A tyrosine on one strand of the Variovorax phage head closure protein sits between a helix and a neighbouring strand, and the starting nanobody gathers its CDR2 around it. All structures and binding outcomes here come from prediction, and none has been measured.

Target sequence: MRAGALRRRVTLQSRSTDRDAYGQQSNVWTDYMTEVPADVQSLTGRALEVAQSVYSEVSHLIVVRYSDLLSDPAKVATLRAVYVNGGTTRYFNIGAAINVDEFNREINLYASEGLNRG

Starting nanobody: QVQLVESGGGLVQPGGSLRLSCAASGFSSSGLLMGWFRQDPGKEREFVAALELIFERTAYADSVKGRFTISRDNAKNTLYLQMNNPKPEDTAVYYCARARGSSGSYRPSSYGYWGQGTQVTVSS

Predicted complex (target, then binder):
Amino acid sequence: MRAGALRRRVTLQSRSTDRDAYGQQSNVWTDYMTEVPADVQSLTGRALEVAQSVYSEVSHLIVVRYSDLLSDPAKVATLRAVYVNGGTTRYFNIGAAINVDEFNREINLYASEGLNRG
Amino acid sequence: QVQLVESGGGLVQPGGSLRLSCAASGFSSSGLLMGWFRQDPGKEREFVAALELIFERTAYADSVKGRFTISRDNAKNTLYLQMNNPKPEDTAVYYCARARGSSGSYRPSSYGYWGQGTQVTVSS
């Protein structure tokens, strides 16, 4: 059994690149899935080393439950995760989404923590 | 450039064992997911097993769970499939695959690099 339940909540957002009139800009982030149960953890040690060999900016693993809206890992890797904890808002750029076994009900999101670039 | 070369296929009797190897070369910053698939003529490729490289998590198709084991030798950059207690229905061409990008799933469309395949035949 994986340690820890999905006890945190994140909002997954997608970037709009070609909106529209009235000043709606190409870099606007809009909600894709809200209040998503998640586990948010820092990567350390060997796991960090292996992850950085493929995705050098990676710092965190975010685990979420599978859903049909997350079925395409390539799409998921374009999202960001917004995590509000104790009044602090943290942003995670998702660089890789791994769904090794849809029957395991979870997706691993490998992410870098950064400033809001929205 | 990325190459995957399978070996170790052949004829095996039911109840025996066979170990497939997949030597990987040319990888620079390619994906975090490797897997084994199999295919009968005229059918789509079927998922067999996958290995996620960061935590070495594994997944198996129900039809092989408990009999097959996926593993990797990091020093040799080689992926293995240990096939214990094979059955006639395991007869197929087995392919090694690796995800092209950093993301992936168990679906064949997530894999951009494929080997040429190695035939496994389980006699009755």
């Amino acid at each position: 059994m994986r340690a820890g339940a999905l006890r945190r909540r994140v909002t997954l957002q997608s970037r709009s690149t070609d909106r529209d009139a009235y000043g709606q800009q190409s870099n606007v982030w809009t909600d894709y899935m809200t209040e998503v149960p998640a586990d948010v953890q820092s990567l350390t040690g060997r796991a960090l080393e292996v992850a950085q060999s493929v995705y050098s900016e990676v710092s965190h693993l975010i685990v979420v439950r599978y859903s049909d809206l997350l079925s395409d890992p390539a799409k998921v890797a374009t999202l960001r995760a917004v995590y509000v904890n104790g009044g602090t808002t943290r942003y995670f750029n998702i660089g890789a989404a791994i769904n090794v076994d849809e029957f395991n009900r979870e997706i691993n999101l490998y992410a870098s923590e950064g400033l809001n670039r929205g | 450039q990325v190459q995957l070369v399978e070996s170790g296929g052949g004829l095996v009797q039911p109840g025996g064992s066979l170990r497939l190897s997949c030597a990987a070369s040319g990888f620079s910053s390619s994906g975090l997911l490797m897997g084994w698939f199999r295919q009968d003529p005229g059918k789509e490729r079927e998922f067999v097993a996958a290995l996620e490289l960061i935590f070495e998590r594994t997944a198996y198709a129900d039809s092989v769970k408990g009999r097959f084991t996926i593993s990797r030798d990091n020093a040799k950059n080689t992926l293995y499939l240990q096939m214990n207690n094979p059955k006639p229905e395991d007869t197929a061409v087995y392919y090694c695959a690796r995800a092209r990008g950093s993301s992936g799933s168990y679906r064949p469309s997530s894999y951009g690099y494929w080997g040429q395949g190695t035939q496994v035949t389980v006699s009755s």

Numbering runs sequentially along each chain, not by an antibody scheme. The target's tyrosine is Tyr110. It hydrogen-bonds to the binder's Glu52 and meets the binder's Ile54 and Phe55, which also lean on the helix at target Ala47. CDR3 runs along target Ala97 to Asn99, pairing backbone with backbone. Each design makes replacements in the current lead, initially the starting nanobody, and they are kept only if it becomes the new lead.

## Design 1: position 57

The Arg57Ile variant is predicted to outperform the starting nanobody in binding. In CDR2, arginine's hydrogen bond to target Asn108 gives way to light isoleucine contacts with target Met1, Val100 and Asn108, while the binder's Phe47 picks up target Glu102. A compact hydrophobic group may suit the edge of Val100 better than a long charged one. This becomes the current lead.

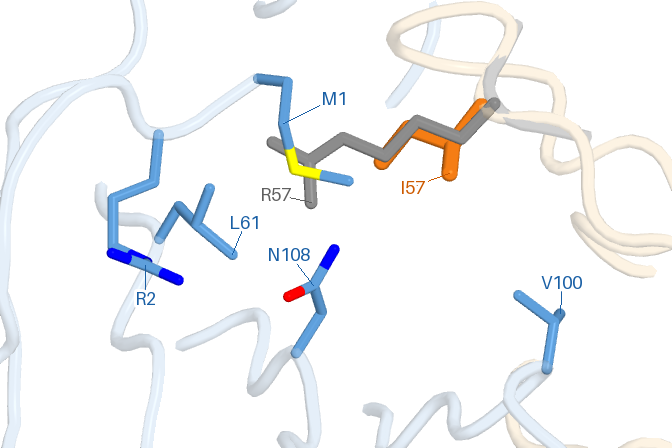
Arg57Ile near target Met1, Val100 and Asn108, with the old side chain gray, the new one orange and target residues blue. Throughout, dashed lines are the polar contacts of just the one model drawn; the text follows the consensus of the predictions, so the two can differ.

## Design 2: positions 103 and 105

Ser103Gly/Ser105Asp greatly boosts predicted affinity. In CDR3, Ser103 rests against target Pro73 and Ala97 and hydrogen-bonds to the Ala97 backbone, whereas glycine only skims that surface. Asp105 keeps serine's contact with target Asn99. The binder's Leu32 gains target Tyr55 and its Ile57 gains target Asp101, although its Tyr106 loses a backbone bond to Asn99. The loop may be settling differently, but neither replacement can be credited alone. Both enter the current lead.

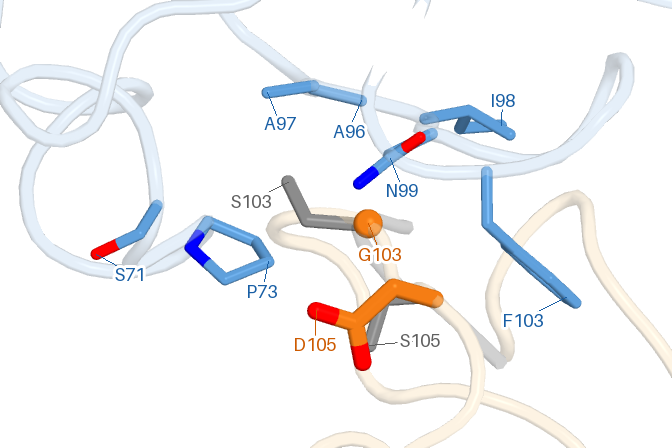
Ser103Gly/Ser105Asp beside target Pro73, Ala97 and Asn99.

## Design 3: positions 57 and 107

The target is expected to associate far less readily with Ile57Phe/Arg107Lys than with the current lead. Isoleucine sits against target Val100 and Asp101, which phenylalanine only grazes. Lys107 retains arginine's hydrogen bond to the backbone of target Ser71. The contacts hint at a poorly fitting ring, though lysine may share the cost.

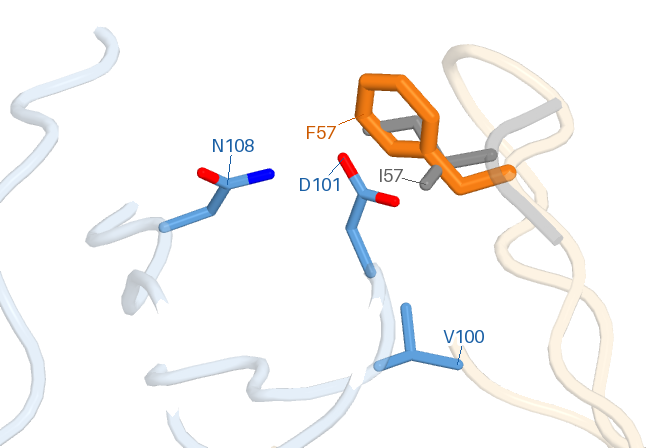
Ile57Phe near target Val100, Asp101 and Asn108.

## Design 4: positions 32 and 106

With Leu32Trp/Tyr106Gly, the modelled interaction is greatly weakened. In the lead, CDR1's Leu32 meets target Val54 and Tyr55, and CDR3's Tyr106 meets target Phe103. The variant cannot be placed reliably. Tryptophan could crowd the end of the helix, while glycine removes an aromatic contact and may loosen CDR3.

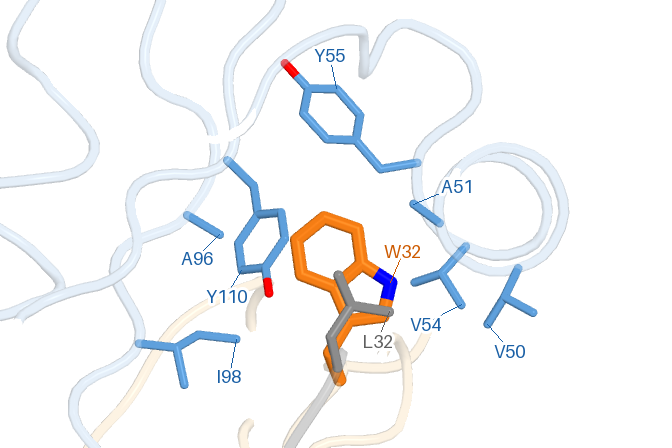
Leu32Trp among target Ala51, Val54, Tyr55 and Tyr110.

## Design 5: position 103

Carrying Gly103Ala, the predicted complex appears far less stable. Glycine lies lightly over target Pro73 and Ala96 to Ile98. Alanine presses against target Pro73 and Ala74, and the binder's Glu52 loses target Ile98. A single methyl group is therefore costly despite making contact, perhaps because the loop needs glycine's close approach or backbone freedom. This also suggests that glycine contributes to the gain in design 2.

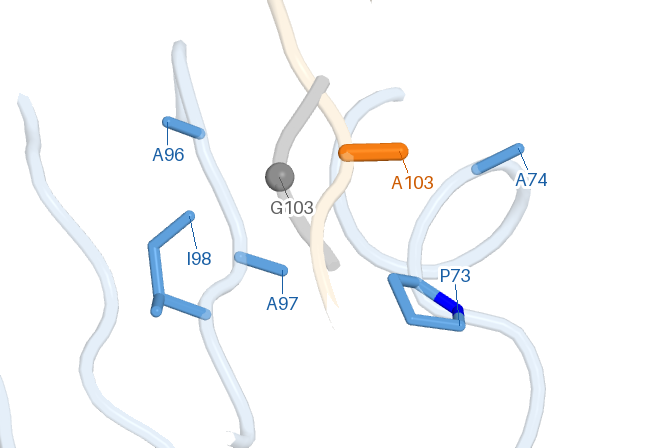
Gly103Ala beside target Pro73, Ala74 and Ala97.

## Design 6: positions 58 and 110

Thr58Trp/Ser110Arg falls far short of the current lead in predicted binding. Both original residues are peripheral, with Thr58 brushing target Val100 and Ser110 brushing target Pro73. No dependable binding arrangement emerges for the variant. Large side chains may obstruct these margins or disturb the loops, but the old contacts do not explain so large a loss.

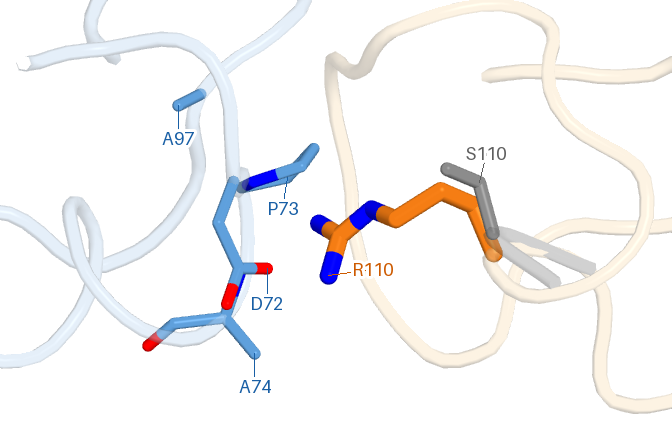
Ser110Arg near target Asp72, Pro73 and Ala74, with the variant laid onto the earlier design's pose.

## Design 7: position 54

Ile54Ala severely compromises predicted affinity. The binder's isoleucine fills the space between target Ala47, Ala51 and Tyr110, and with alanine the position of the nanobody becomes uncertain. Those helix alanines offer little bulk themselves, so the binder probably has to supply enough hydrophobic volume to reach both helix and ring.

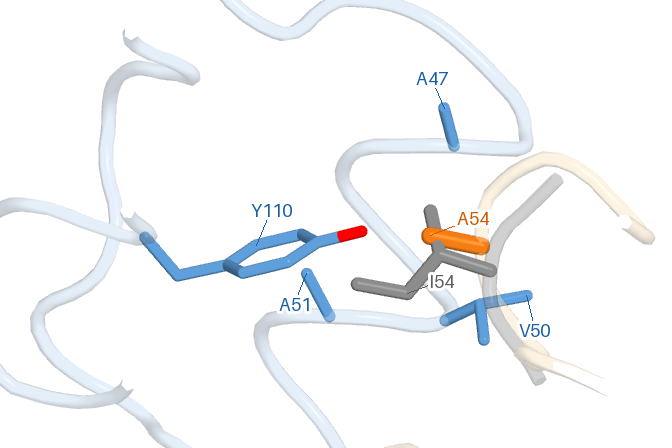
Ile54Ala facing target Ala47, Val50, Ala51 and Tyr110.

## Design 8: position 105

Asp105Leu is predicted to associate far less readily with the target. Where aspartate lies against target Asn99, leucine makes a backbone hydrogen bond to it and contacts target Val100. The binder's Ser102 gains target Pro73 and Ala97, but its Leu33, Phe47 and Glu52 lose target Val100, Phe103 and Ile98, respectively. The local gains seem to come at the expense of the wider fit.

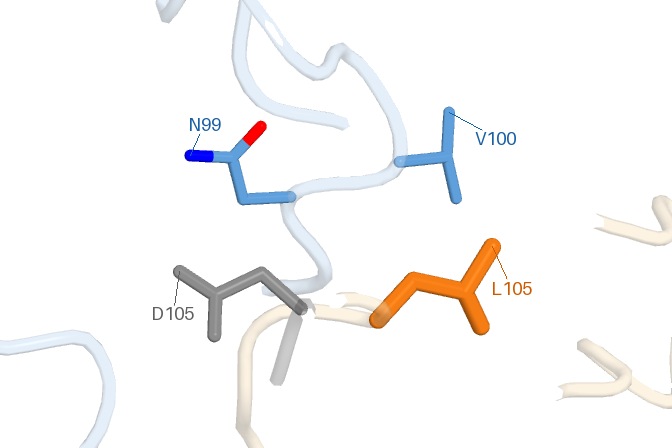
Asp105Leu beside target Asn99 and Val100, with the old binder laid onto the new pose.

## Design 9: position 105 again

In the Asp105Glu variant, the computed interaction is much weaker. Aspartate's contact with target Asn99 has no clear successor, because the complex is not modelled with confidence. Glutamate keeps the charge and adds just one methylene, so negative charge alone is insufficient. Together with leucine, this suggests a need for a short polar side chain.

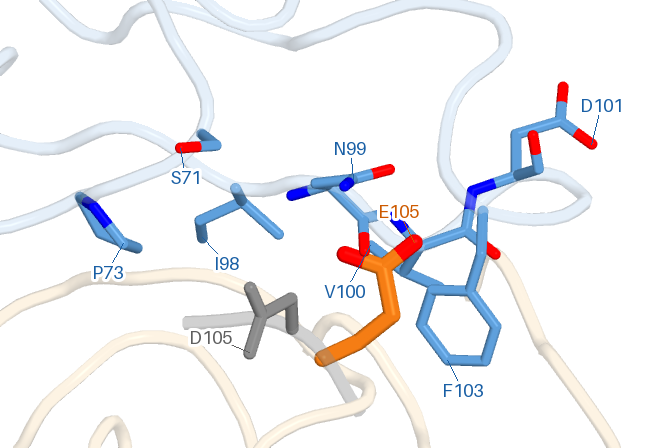
Asp105Glu near target Pro73, Asn99 and Val100, with the variant laid onto the earlier design's pose.

## Design 10: positions 105 and 107

With Asp105Glu/Arg107Ser, the predicted complex looks far less stable than the lead's, and its geometry is again unresolved. Serine is probably too short to reproduce arginine's bond to the target Ser71 backbone. However, Glu105 is already damaging alone, so all this shows is that Ser107 does not rescue it.

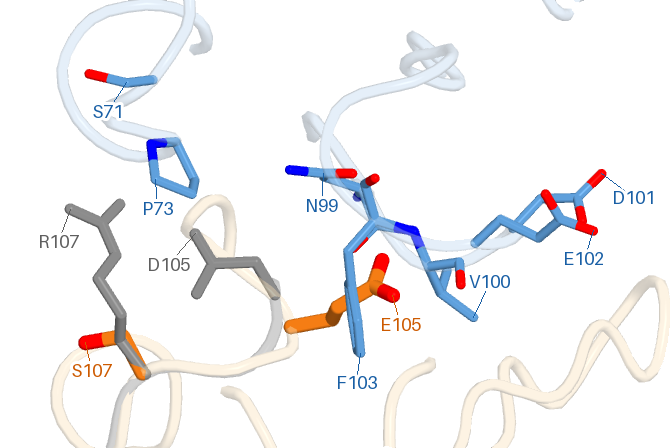
Asp105Glu/Arg107Ser near target Ser71, Pro73 and Asn99, with the variant laid onto the earlier design's pose.

## Design 11: positions 54 and 106

Ile54Val/Tyr106Leu outperforms the current lead in predicted binding. Valine retains isoleucine's contacts with target Ala47, Ala51 and Tyr110, apparently supplying the volume that alanine lacks. Binder position 106 shifts from target Phe103 to target Val100 and Glu102. The binder's Leu32 gains target Tyr110, while its Phe47 and Ala59 release target Phe103 and its Ile57 releases target Asp101. Either replacement could drive the gain, and both join the current lead.

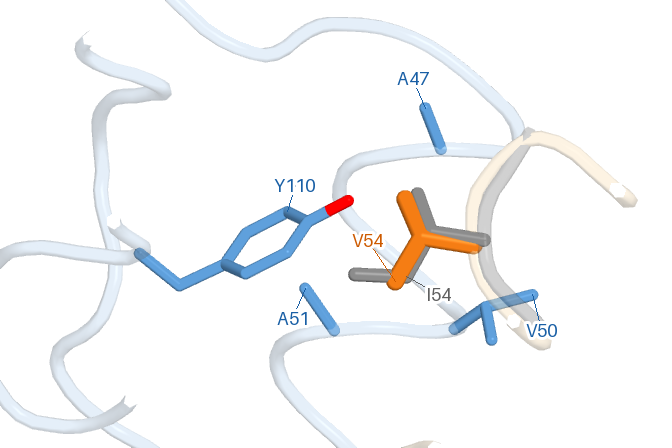
Ile54Val among target Ala47, Ala51 and Tyr110.

## Design 12: positions 101 and 102

Gly101Ala/Ser102Thr leaves predicted affinity about the same. The binder's Gly101 backbone bond to target Tyr55 gives way to faint alanine contacts with target Gly95 and Ala96. Thr102 preserves serine's backbone pairing with target Ala97 and adds contact with target Ala77. Loss and gain may offset one another, and the lead stays unchanged.

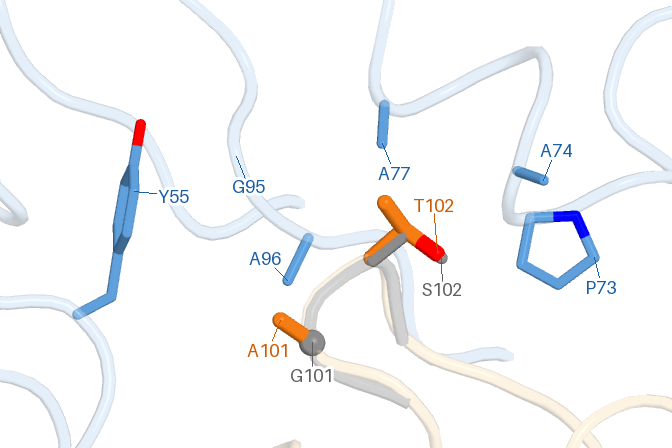
Gly101Ala/Ser102Thr near target Tyr55, Ala77, Gly95 and Ala96.

## Design 13: positions 104 and 106

The target is expected to engage Gly104Ser/Leu106Ile far less readily. Serine keeps glycine's backbone hydrogen bonds to target Ala97 and Asn99. Isoleucine, however, only brushes target Asn99 and Val100, where leucine sits firmly against Val100 and Glu102. Branching nearer the backbone may spoil that reach, or serine may strain the loop despite its intact bonds.

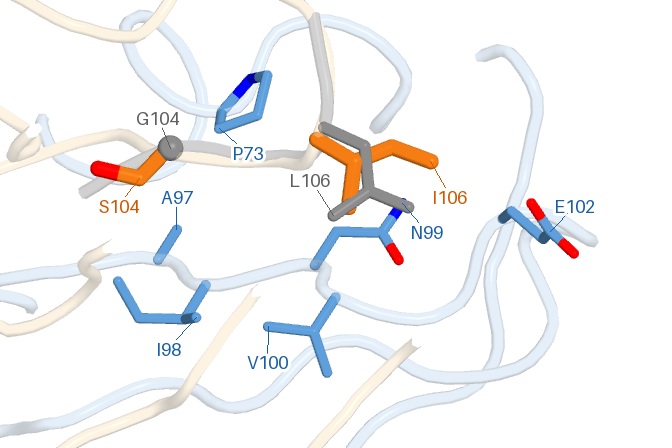
Gly104Ser/Leu106Ile along target Ala97, Asn99, Val100 and Glu102.

## Design 14: positions 102 and 105

With Ser102Thr/Asp105Glu, the modelled interaction is sharply weakened. Thr102 lacks serine's backbone bond to target Ala97, and Glu105 keeps aspartate's contact with target Pro73 but loses Asn99. The binder's Gly104 and Arg107 also lose their bonds to target Ala97 and Ser71, respectively. Since threonine is tolerated in design 12 and glutamate is harmful alone, glutamate is the likelier cause.

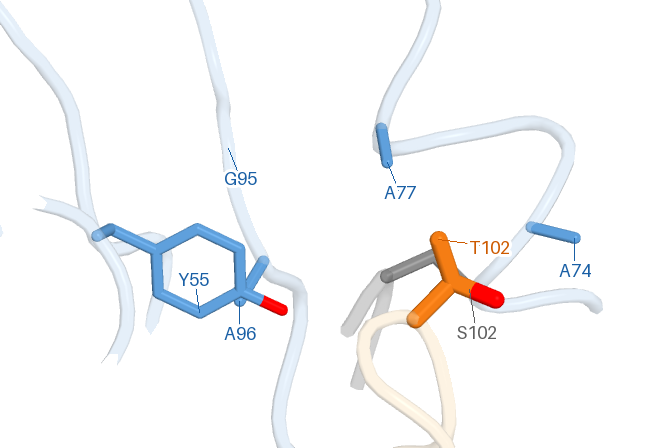
Ser102Thr near target Tyr55, Ala74 and Ala77.

## Design 15: positions 32 and 53

Carrying Leu32Tyr/Leu53Phe, the computed complex appears much less stable. The lead's Leu32 nestles among target Ala51, Val54, Tyr55 and Tyr110, while its Leu53 just reaches target Val50. The variant has no trustworthy placement. As with tryptophan, a ring at binder position 32 may be too bulky, though neither is tested alone.

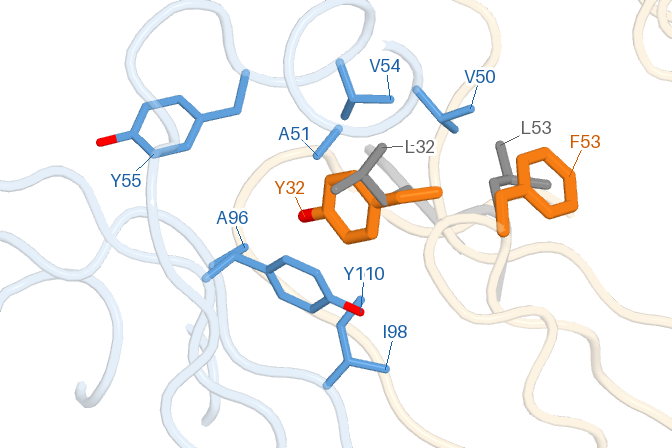
Leu32Tyr/Leu53Phe near target Val50, Val54, Tyr55 and Tyr110.

## Design 16: positions 30 and 32

Ser30Thr/Leu32Pro greatly underperforms the current lead in predicted binding. Ser30 only skims target Val54, whereas Leu32 contacts both the helix and target Tyr110. The variant's orientation is uncertain. Proline shortens the side chain and constrains the CDR1 backbone, which makes it the more plausible cause, although threonine cannot be excluded.

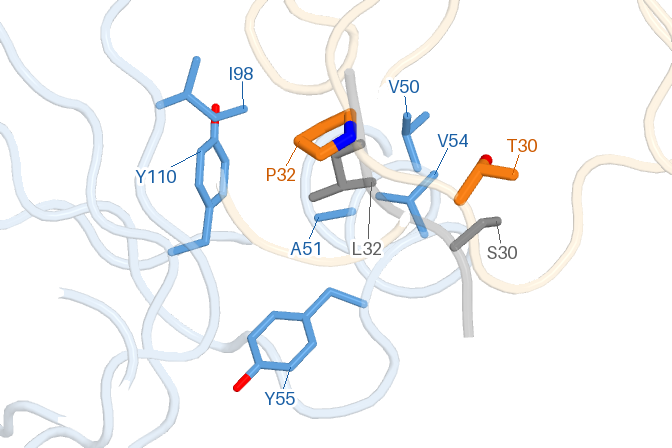
Ser30Thr/Leu32Pro near target Ala51, Val54 and Tyr55.

## Design 17: positions 33 and 56

Leu33Ile/Glu56His heavily compromises predicted affinity. Ile33 contacts target Ile98 and Val100 just as leucine does. Glu56 has only a glancing contact with target Arg46, and histidine has no consistent partner. Losing a negative charge near that arginine may matter, as may altered branching in CDR1, but the contacts do not account for the size of the drop.

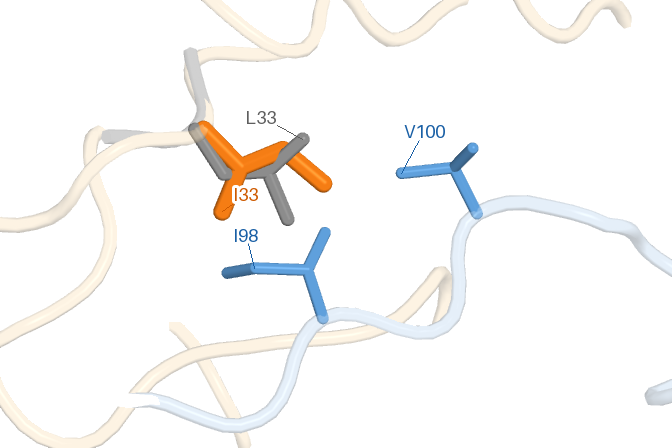
Leu33Ile against target Ile98 and Val100.

## What the target wants

The best design overall is design 11, carrying Ile54Val/Arg57Ile/Ser103Gly/Ser105Asp/Tyr106Leu. It is predicted to bind far better than the starting nanobody, with a confidently modelled interface.

Final nanobody: QVQLVESGGGLVQPGGSLRLSCAASGFSSSGLLMGWFRQDPGKEREFVAALELVFEITAYADSVKGRFTISRDNAKNTLYLQMNNPKPEDTAVYYCARARGSGGDLRPSSYGYWGQGTQVTVSS

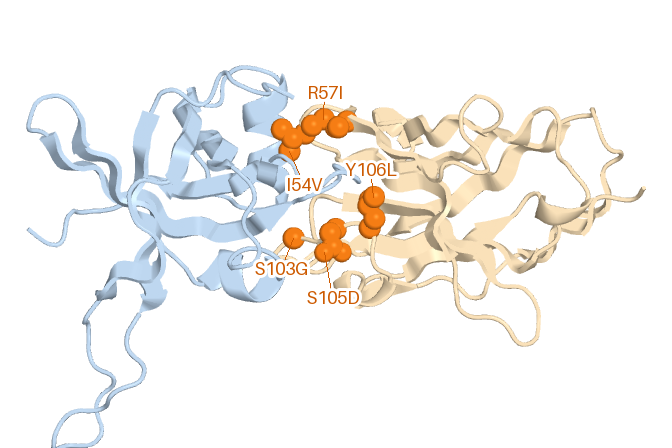
The whole final complex, with the target pale blue, the binder pale orange and side chains that differ from the start as orange spheres.

The predictions favor closely fitted hydrophobic side chains around target Tyr110 and the adjacent helix. Binder position 54 works with valine or isoleucine but not alanine. Leucine is preferred at binder position 32, where every design carrying an aromatic residue or proline fares badly, always alongside another replacement. The binder's Glu52 hydrogen-bonds to Tyr110, and its Phe55 covers target Leu43, Ala47, Leu61 and Tyr110, though neither is varied.

Around target Val100, the favored binder residues are aliphatic: Leu33, Ile57 and Leu106. Nearby, target Glu102 forms a salt bridge with the binder's Lys65 but also lies close to the like charge of its Asp62, an untested pairing.

Along target Ala97 to Asn99, the predictions favor a slim CDR3 that pairs through the backbone of Ser102 and Gly104, with glycine at 103, aspartate at 105 and Arg107 reaching the target Ser71 backbone. The binder's positions 101 and 102 tolerate slightly larger residues together. The clearest things to avoid are lost volume at binder position 54, even a methyl group at 103, and leucine or glutamate at 105.